User: How can a small helical binder cover a long stretch of nonpolar side chains while also accommodating the charged and polar groups scattered along it? That is the problem posed by this largely helical site on the excreted virulence factor EspC, from Actinomycetes.

The target sequence is: MPKADTDWMRRRADDIDAVARQVKKQLGVADEAETALRSGAAGWSFLGGLGQLEDRWEDLNKVLRDELEEAAENIRFNASEYDGNENVLTELWHDLGARG

The starting minibinder, 79 residues long, is: MSPEKVILKIYRRYAKIQDELNKEGEKKVSKEFKKHKKDKDDPLSDSDKKIVLKFVKEPNSLNKDTIKSLKKLYKKMKS

In silico complex, binder last:
Amino acid sequence: MPKADTDWMRRRADDIDAVARQVKKQLGVADEAETALRSGAAGWSFLGGLGQLEDRWEDLNKVLRDELEEAAENIRFNASEYDGNENVLTELWHDLGARG
Amino acid sequence: MSPEKVILKIYRRYAKIQDELNKEGEKKVSKEFKKHKKDKDDPLSDSDKKIVLKFVKEPNSLNKDTIKSLKKLYKKMKS
Repeated sequence: MPKADTDWMRRRADDIDAVARQVKKQLGVADEAETALRSGAAGWSFLGGLGQLEDRWEDLNKVLRDELEEAAENIRFNASEYDGNENVLTELWHDLGARG
Repeated sequence: MSPEKVILKIYRRYAKIQDELNKEGEKKVSKEFKKHKKDKDDPLSDSDKKIVLKFVKEPNSLNKDTIKSLKKLYKKMKS
């Protein structure tokens, strides 16, 4: 198990960023779908409720994107600190897992 | 917390909340389609139904791809 391999850590950070980019693309596609809905189904009485669902979906995916980007940044920071200070790396990973 | 545990926590929260949103959307659309099915003077075209169904189902399809990616990432980080 490559516990101290900073190249491995940086490659995993790249993998996390790839998922974050996938989420960014999903947000762009969702914007196009919202436009199609409002123009194609204009006048439907429950469109307001569907809009609220889309807002919540968008908020969730924006949070997911931000959390993934933060996790990737923290892994890269820890890899740099791990080369010089293993105790700091351990504490940072603990804080990322803590609630609040 | 180890990197794989951080990703697992994110994956579980995302999958749970997305499942709740998808179920809510399907329930809301099903309820509205049943209400309009009995009202012949409130026209609900097939194209309107397709647009609404696409809007509800498209987030679910995108979420499934993201959930798969997170699961693969967790397995890679766990090993």

Advisor: The binder lays two helices along that surface. All structures and binding effects here are computational predictions, with no laboratory measurement behind them. Each mutant is compared with the reference, the best design so far, and mutations always refer to the binder.

User: Is M77W something I'd regret ordering, binding-wise?

Advisor: Probably; predicted binding gets worse. M77, in helix 2, rests against the target's W8, R12 and I16. Tryptophan keeps R12 and I16 and hydrogen-bonds to D15, but loses W8, while binder L73 shifts from I16 to V19. A flexible methionine may fit here better than a rigid ring.

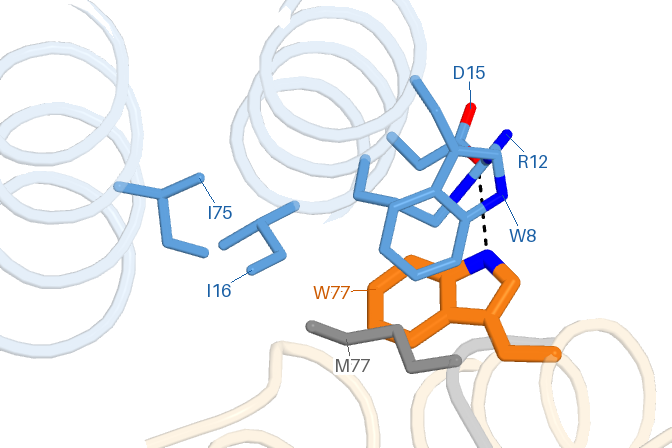
M77W is shown with the old side chain in gray, the new one in orange, and target residues W8, R12, D15, I16 and I75 in blue. These views use one predicted model apiece and draw its polar contacts as dashes; the discussion ignores those that don't recur across predictions.

User: Does D48V bind less or more avidly than the reference?

Advisor: Far less avidly, by prediction. D48, in helix 2, only grazes the target's G40 and A41, yet the valine mutant has no reliable bound structure. Such light contacts do not explain so large a loss.

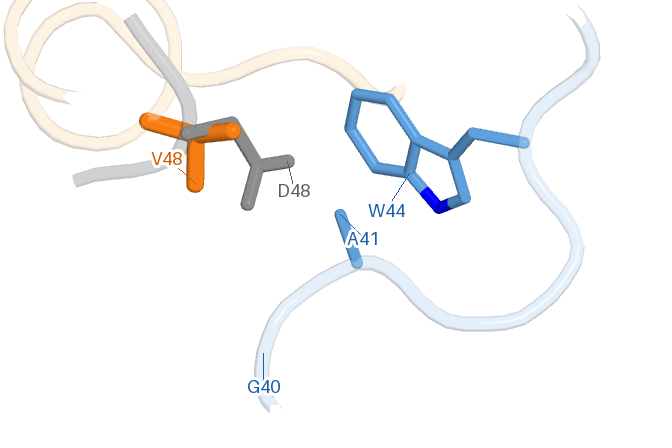
D48V is shown with target G40, A41 and W44.

User: For my report, what is the expected effect of Y14H?

Advisor: It is expected to diminish binding. Y14, in helix 1, lies against the target's L60 and L64 and hydrogen-bonds to N61. Histidine still touches the leucines but loses that bond. Its shorter reach and smaller, more polar ring probably suit this patch less well.

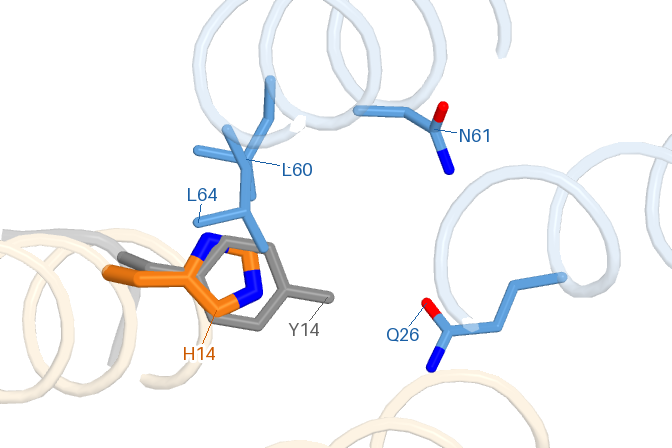
Y14H is shown with target Q26, L60, N61 and L64.

User: Is L73K likely to make the binder stickier?

Advisor: No, it is predicted to be much less sticky. L73, in helix 2, sits against the target's D15 and I16, and with lysine no dependable pose emerges. A nearby aspartate might seem inviting, but putting a charge against I16 plausibly costs more than any pairing could repay.

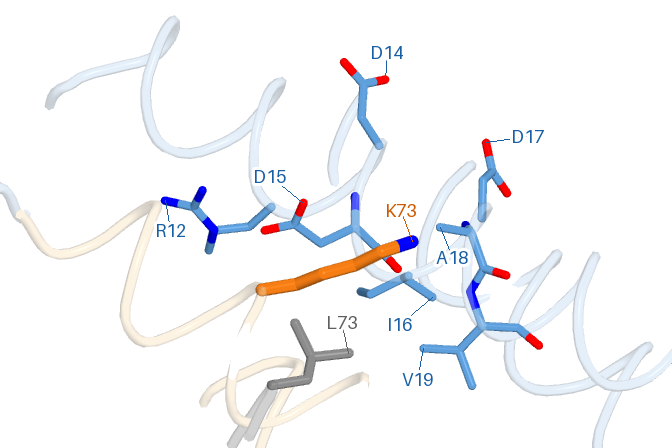
L73K is laid onto the earlier design's pose, with target residues including R12, D15, I16 and V19.

User: Would I regret ordering R13Y?

Advisor: Probably; computed binding gets far worse. R13, in helix 1, forms a salt bridge with the target's E67. Tyrosine gives that up and leans on L60, and binder Q18 and F55 lose contacts with target W57 and L50. The charge pair seems worth much more than the added packing.

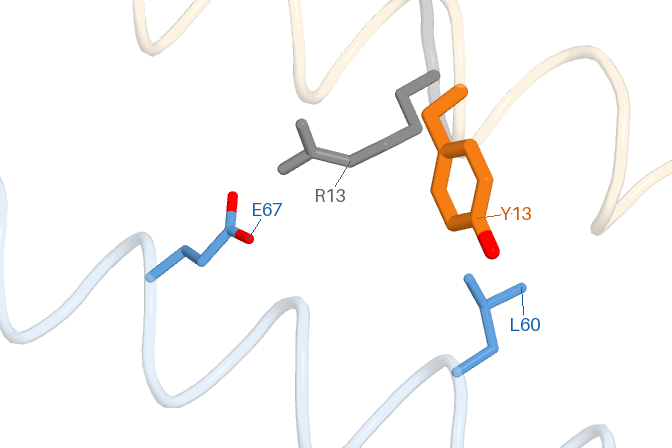
R13Y is shown with target L60 and E67.

User: Does N63I/K78L bind less or more avidly?

Advisor: Less avidly, in the predictions. Both sit in helix 2. N63 brushes the target's Q26, W57 and N61, whereas isoleucine settles against W57, and binder Q18 loses its hydrogen bond to that tryptophan. Position 78 has no lasting target contact either way. The loss cannot be pinned on either mutation alone.

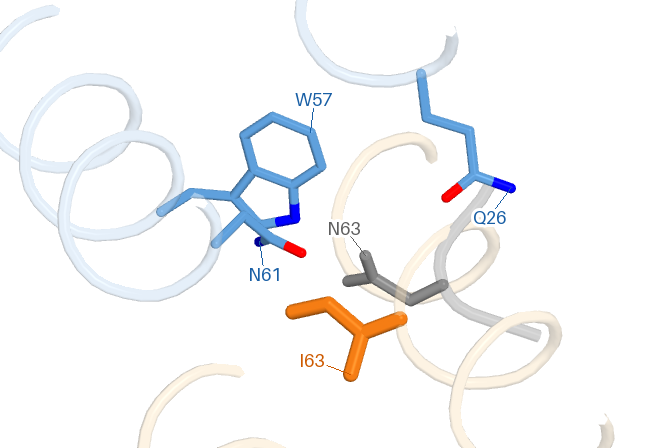
N63I is shown with target Q26, W57 and N61.

User: What effect should I expect from P3S?

Advisor: Essentially none on predicted binding. Near the start of helix 1, serine touches the target's I75 just as proline does. Farther away, binder F55 trades target L50 and E54 for A36, and binder E58 meets V29. The proline ring appears dispensable.

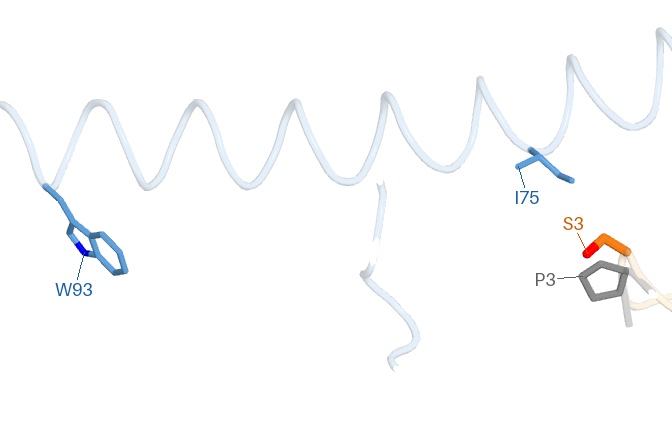
P3S is shown with target I75 and W93.

User: Is L73F likely to make it stickier?

Advisor: No, it is predicted to be far less sticky. Leucine's contacts with target D15 and I16 give way to a complex that cannot be placed with confidence. Since both phenylalanine and lysine fare badly, shape probably matters here as well as hydrophobicity.

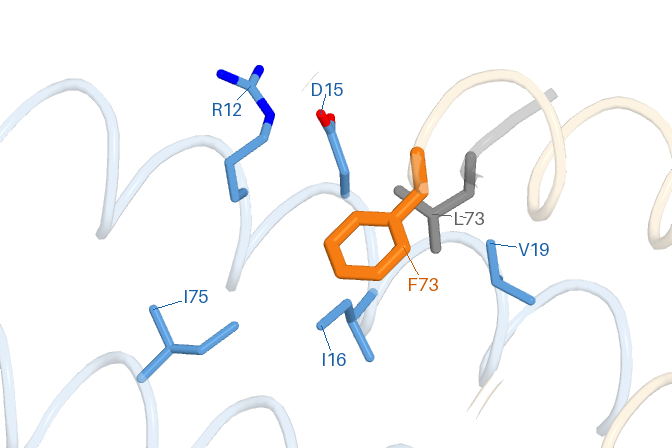
L73F is shown with target R12, D15, I16, V19 and I75.

User: Is K28Y an order I'd regret?

Advisor: No, it improves predicted binding. K28, in helix 1, touches only the target's L53. Tyrosine spreads across F46, G49, L50 and L53 and hydrogen-bonds to the F46 backbone. Binder L44 and V52 also gain packing on this patch, though Q18 loses its bond to target W57. Covering this nonpolar surface with an uncharged side chain likely explains the gain. This mutant becomes the reference.

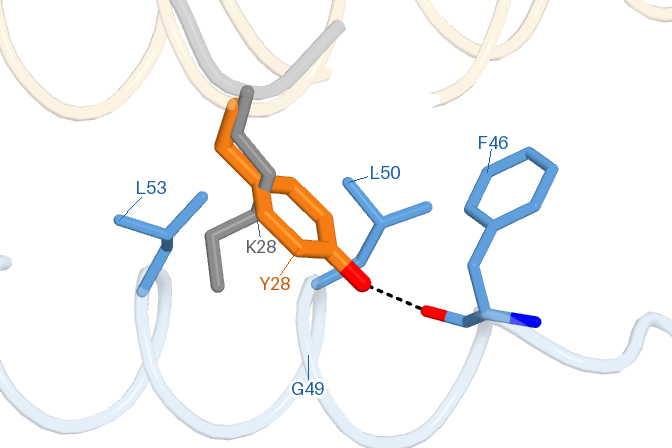
K28Y is shown with target F46, G49, L50 and L53.

User: Does D48T/E58L bind less or more avidly than that reference?

Advisor: More avidly, as modelled. Both positions are in helix 2 and keep their partners, 48 against the target's W44 and 58 against V29. Shedding negative charge beside nonpolar groups may help, though neither mutation can be credited alone. Given the valine result, any benefit at 48 may depend on threonine's polar hydroxyl. Both mutations carry forward.

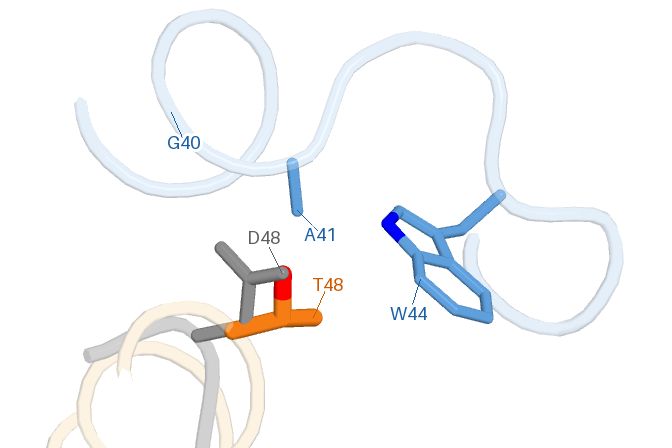
D48T is shown with target G40, A41 and W44.

User: In short, what is the expected effect of P59N?

Advisor: It is expected to enhance binding. P59, in helix 2, rests on the target's W57, while asparagine instead hydrogen-bonds to E54. Binder F33 also replaces H36 against target F46. The new bond may help, as may removing a proline, which lacks the backbone NH that helices use. N59 joins the reference.

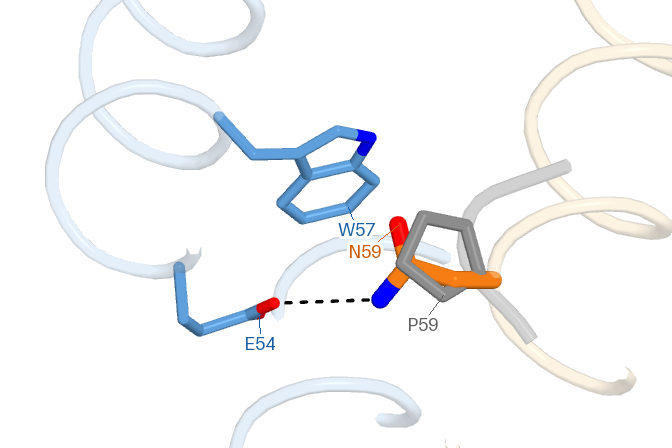
P59N is shown with target E54 and W57.

User: Is S69A likely to add stickiness?

Advisor: No, predicted binding is about the same. S69, in helix 2, touches the target's V19 and hydrogen-bonds to Q22. Alanine keeps only the V19 contact, so that bond seems to contribute little, or alanine's preference for helices offsets its loss. The reference keeps serine.

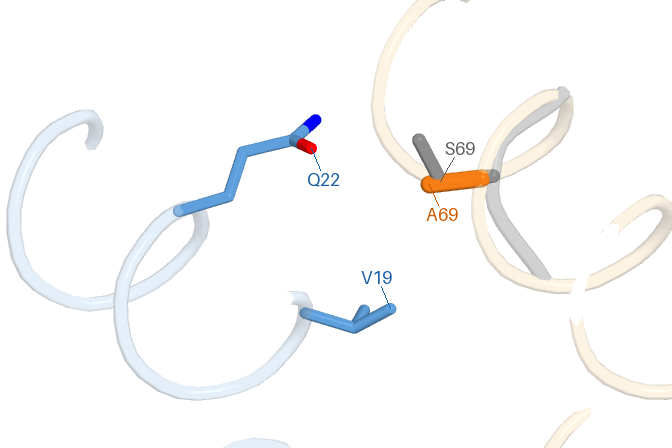
S69A is shown with target V19 and Q22.

User: Would I regret Q18Y?

Advisor: Not really; computed binding is about unchanged. In the current reference, Q18 of helix 1 again hydrogen-bonds to the target's W57 and touches L60. Tyrosine instead bonds to N61 and lies against N61 and L64. This looks like an even exchange, and Q18 stays.

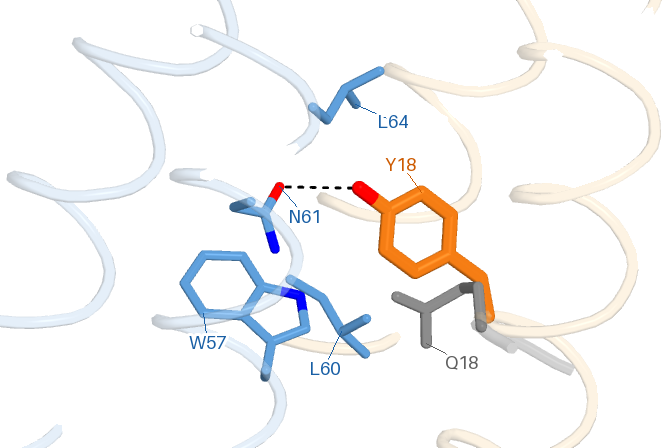
Q18Y is shown with target W57, L60, N61 and L64.

User: Does Q18F/Y28M bind less or more avidly?

Advisor: About equally avidly, by prediction. F18 exchanges the target's W57 and L60 for L64. M28 still covers F46, G49 and L50, but loses L53 and the backbone hydrogen bond. Binder Y14 meanwhile gains bonds to target E67 and the L64 backbone. Nonpolar coverage may be what matters most at 28, although the changes could be offsetting each other. Neither is kept.

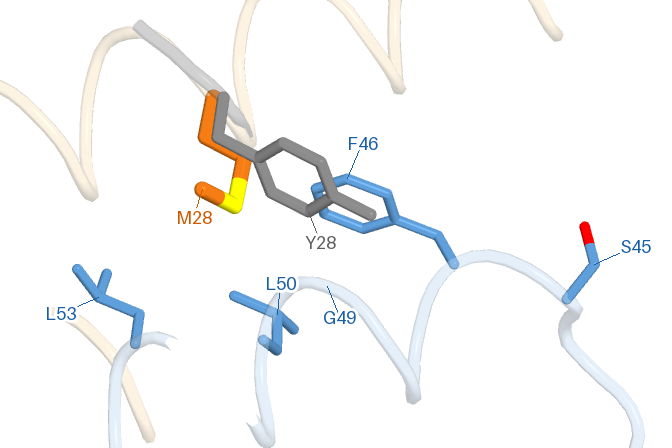
Y28M is shown with target S45, F46, G49, L50 and L53.

User: What should my report give as the expected effect of L73Y?

Advisor: It is expected to diminish binding. Tyrosine keeps leucine's contact with target D15 but swaps I16 for V19, and binder L70 loses target L64 and L68. A ring seems to disturb the local packing, although the contacts do not explain why tyrosine costs less than phenylalanine.

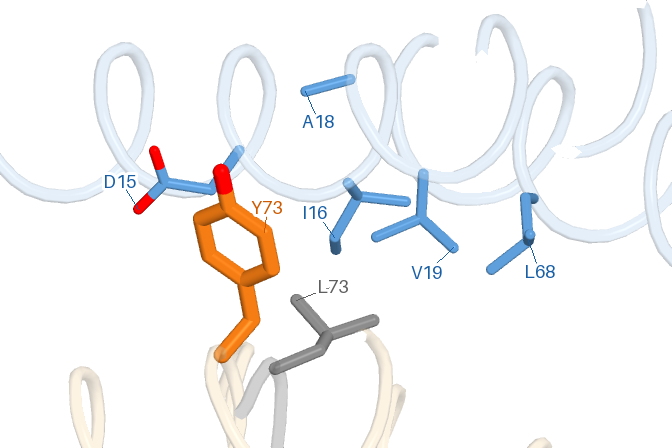
L73Y is shown with target D15, I16, A18, V19 and L68.

User: Is V6I/L62R likely to make the binder stickier?

Advisor: No, it is predicted to be less sticky. Position 6, in helix 1, only skims the target's A71 either way. In helix 2, R62 retains leucine's contacts with Q26 and W57 and adds a salt bridge to E54. However, binder L44, F55 and L58 lose their packing against target W44, E34 and V29, respectively. Those losses may outweigh the new charge pair, but the mutations' separate effects are unknown.

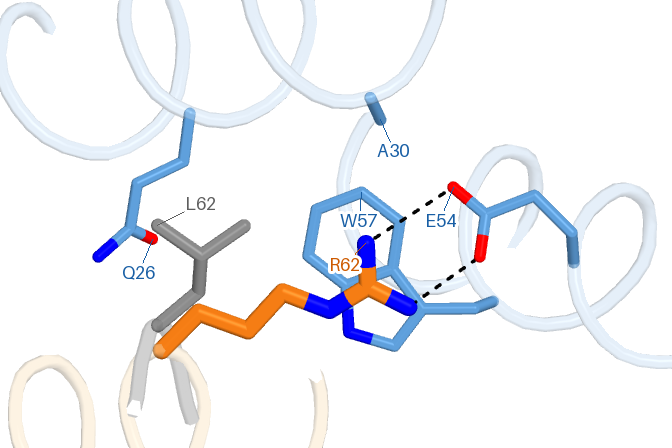
L62R is shown with target Q26, A30, E54 and W57.

User: Which design comes out best overall?

Advisor: The one carrying K28Y/D48T/E58L/P59N. It is predicted to bind far better than the starting design, with a confidently modelled interface.

Its sequence is: MSPEKVILKIYRRYAKIQDELNKEGEKYVSKEFKKHKKDKDDPLSDSTKKIVLKFVKLNNSLNKDTIKSLKKLYKKMKS

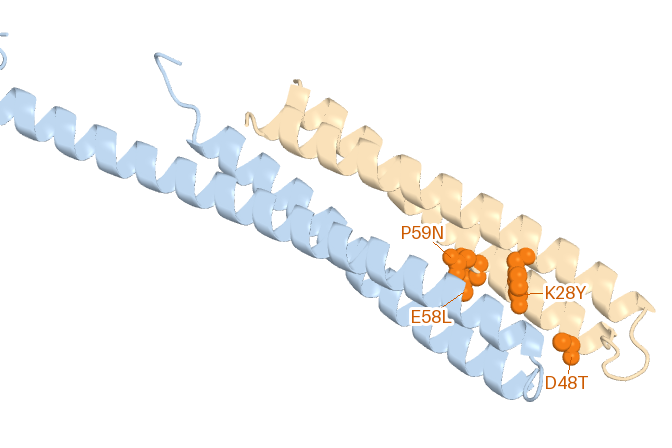
The whole final complex is shown with the target in pale blue, the binder in pale orange, and side chains that differ from the start as orange spheres.

User: So what does this target want from a binder?

Advisor: The predictions favor nonpolar coverage supported by well-placed polar partners. On helix 1, that means arginine at 13 for target E67, tyrosine at 14 against L60 and L64, and a large uncharged side chain at 28 over F46, G49 and L50. On helix 2, they favor asparagine at 59 for target E54, leucine at 73 against I16, and methionine at 77 by R12 and I16. T48 and L58 are favored as a pair, beside target W44 and V29. Binder I10, L21, F55 and L70 also line the interface, though their importance is untested, while 3, 18 and 69 tolerate the substitutions tried.

The predictions argue against lysine or aromatic rings at 73, tryptophan at 77, valine at 48, histidine at 14, and giving up the salt bridge at 13. The pairs N63I/K78L and V6I/L62R are also disfavored. A new hydrogen bond or salt bridge does not ensure better predicted binding, especially when nearby packing is lost.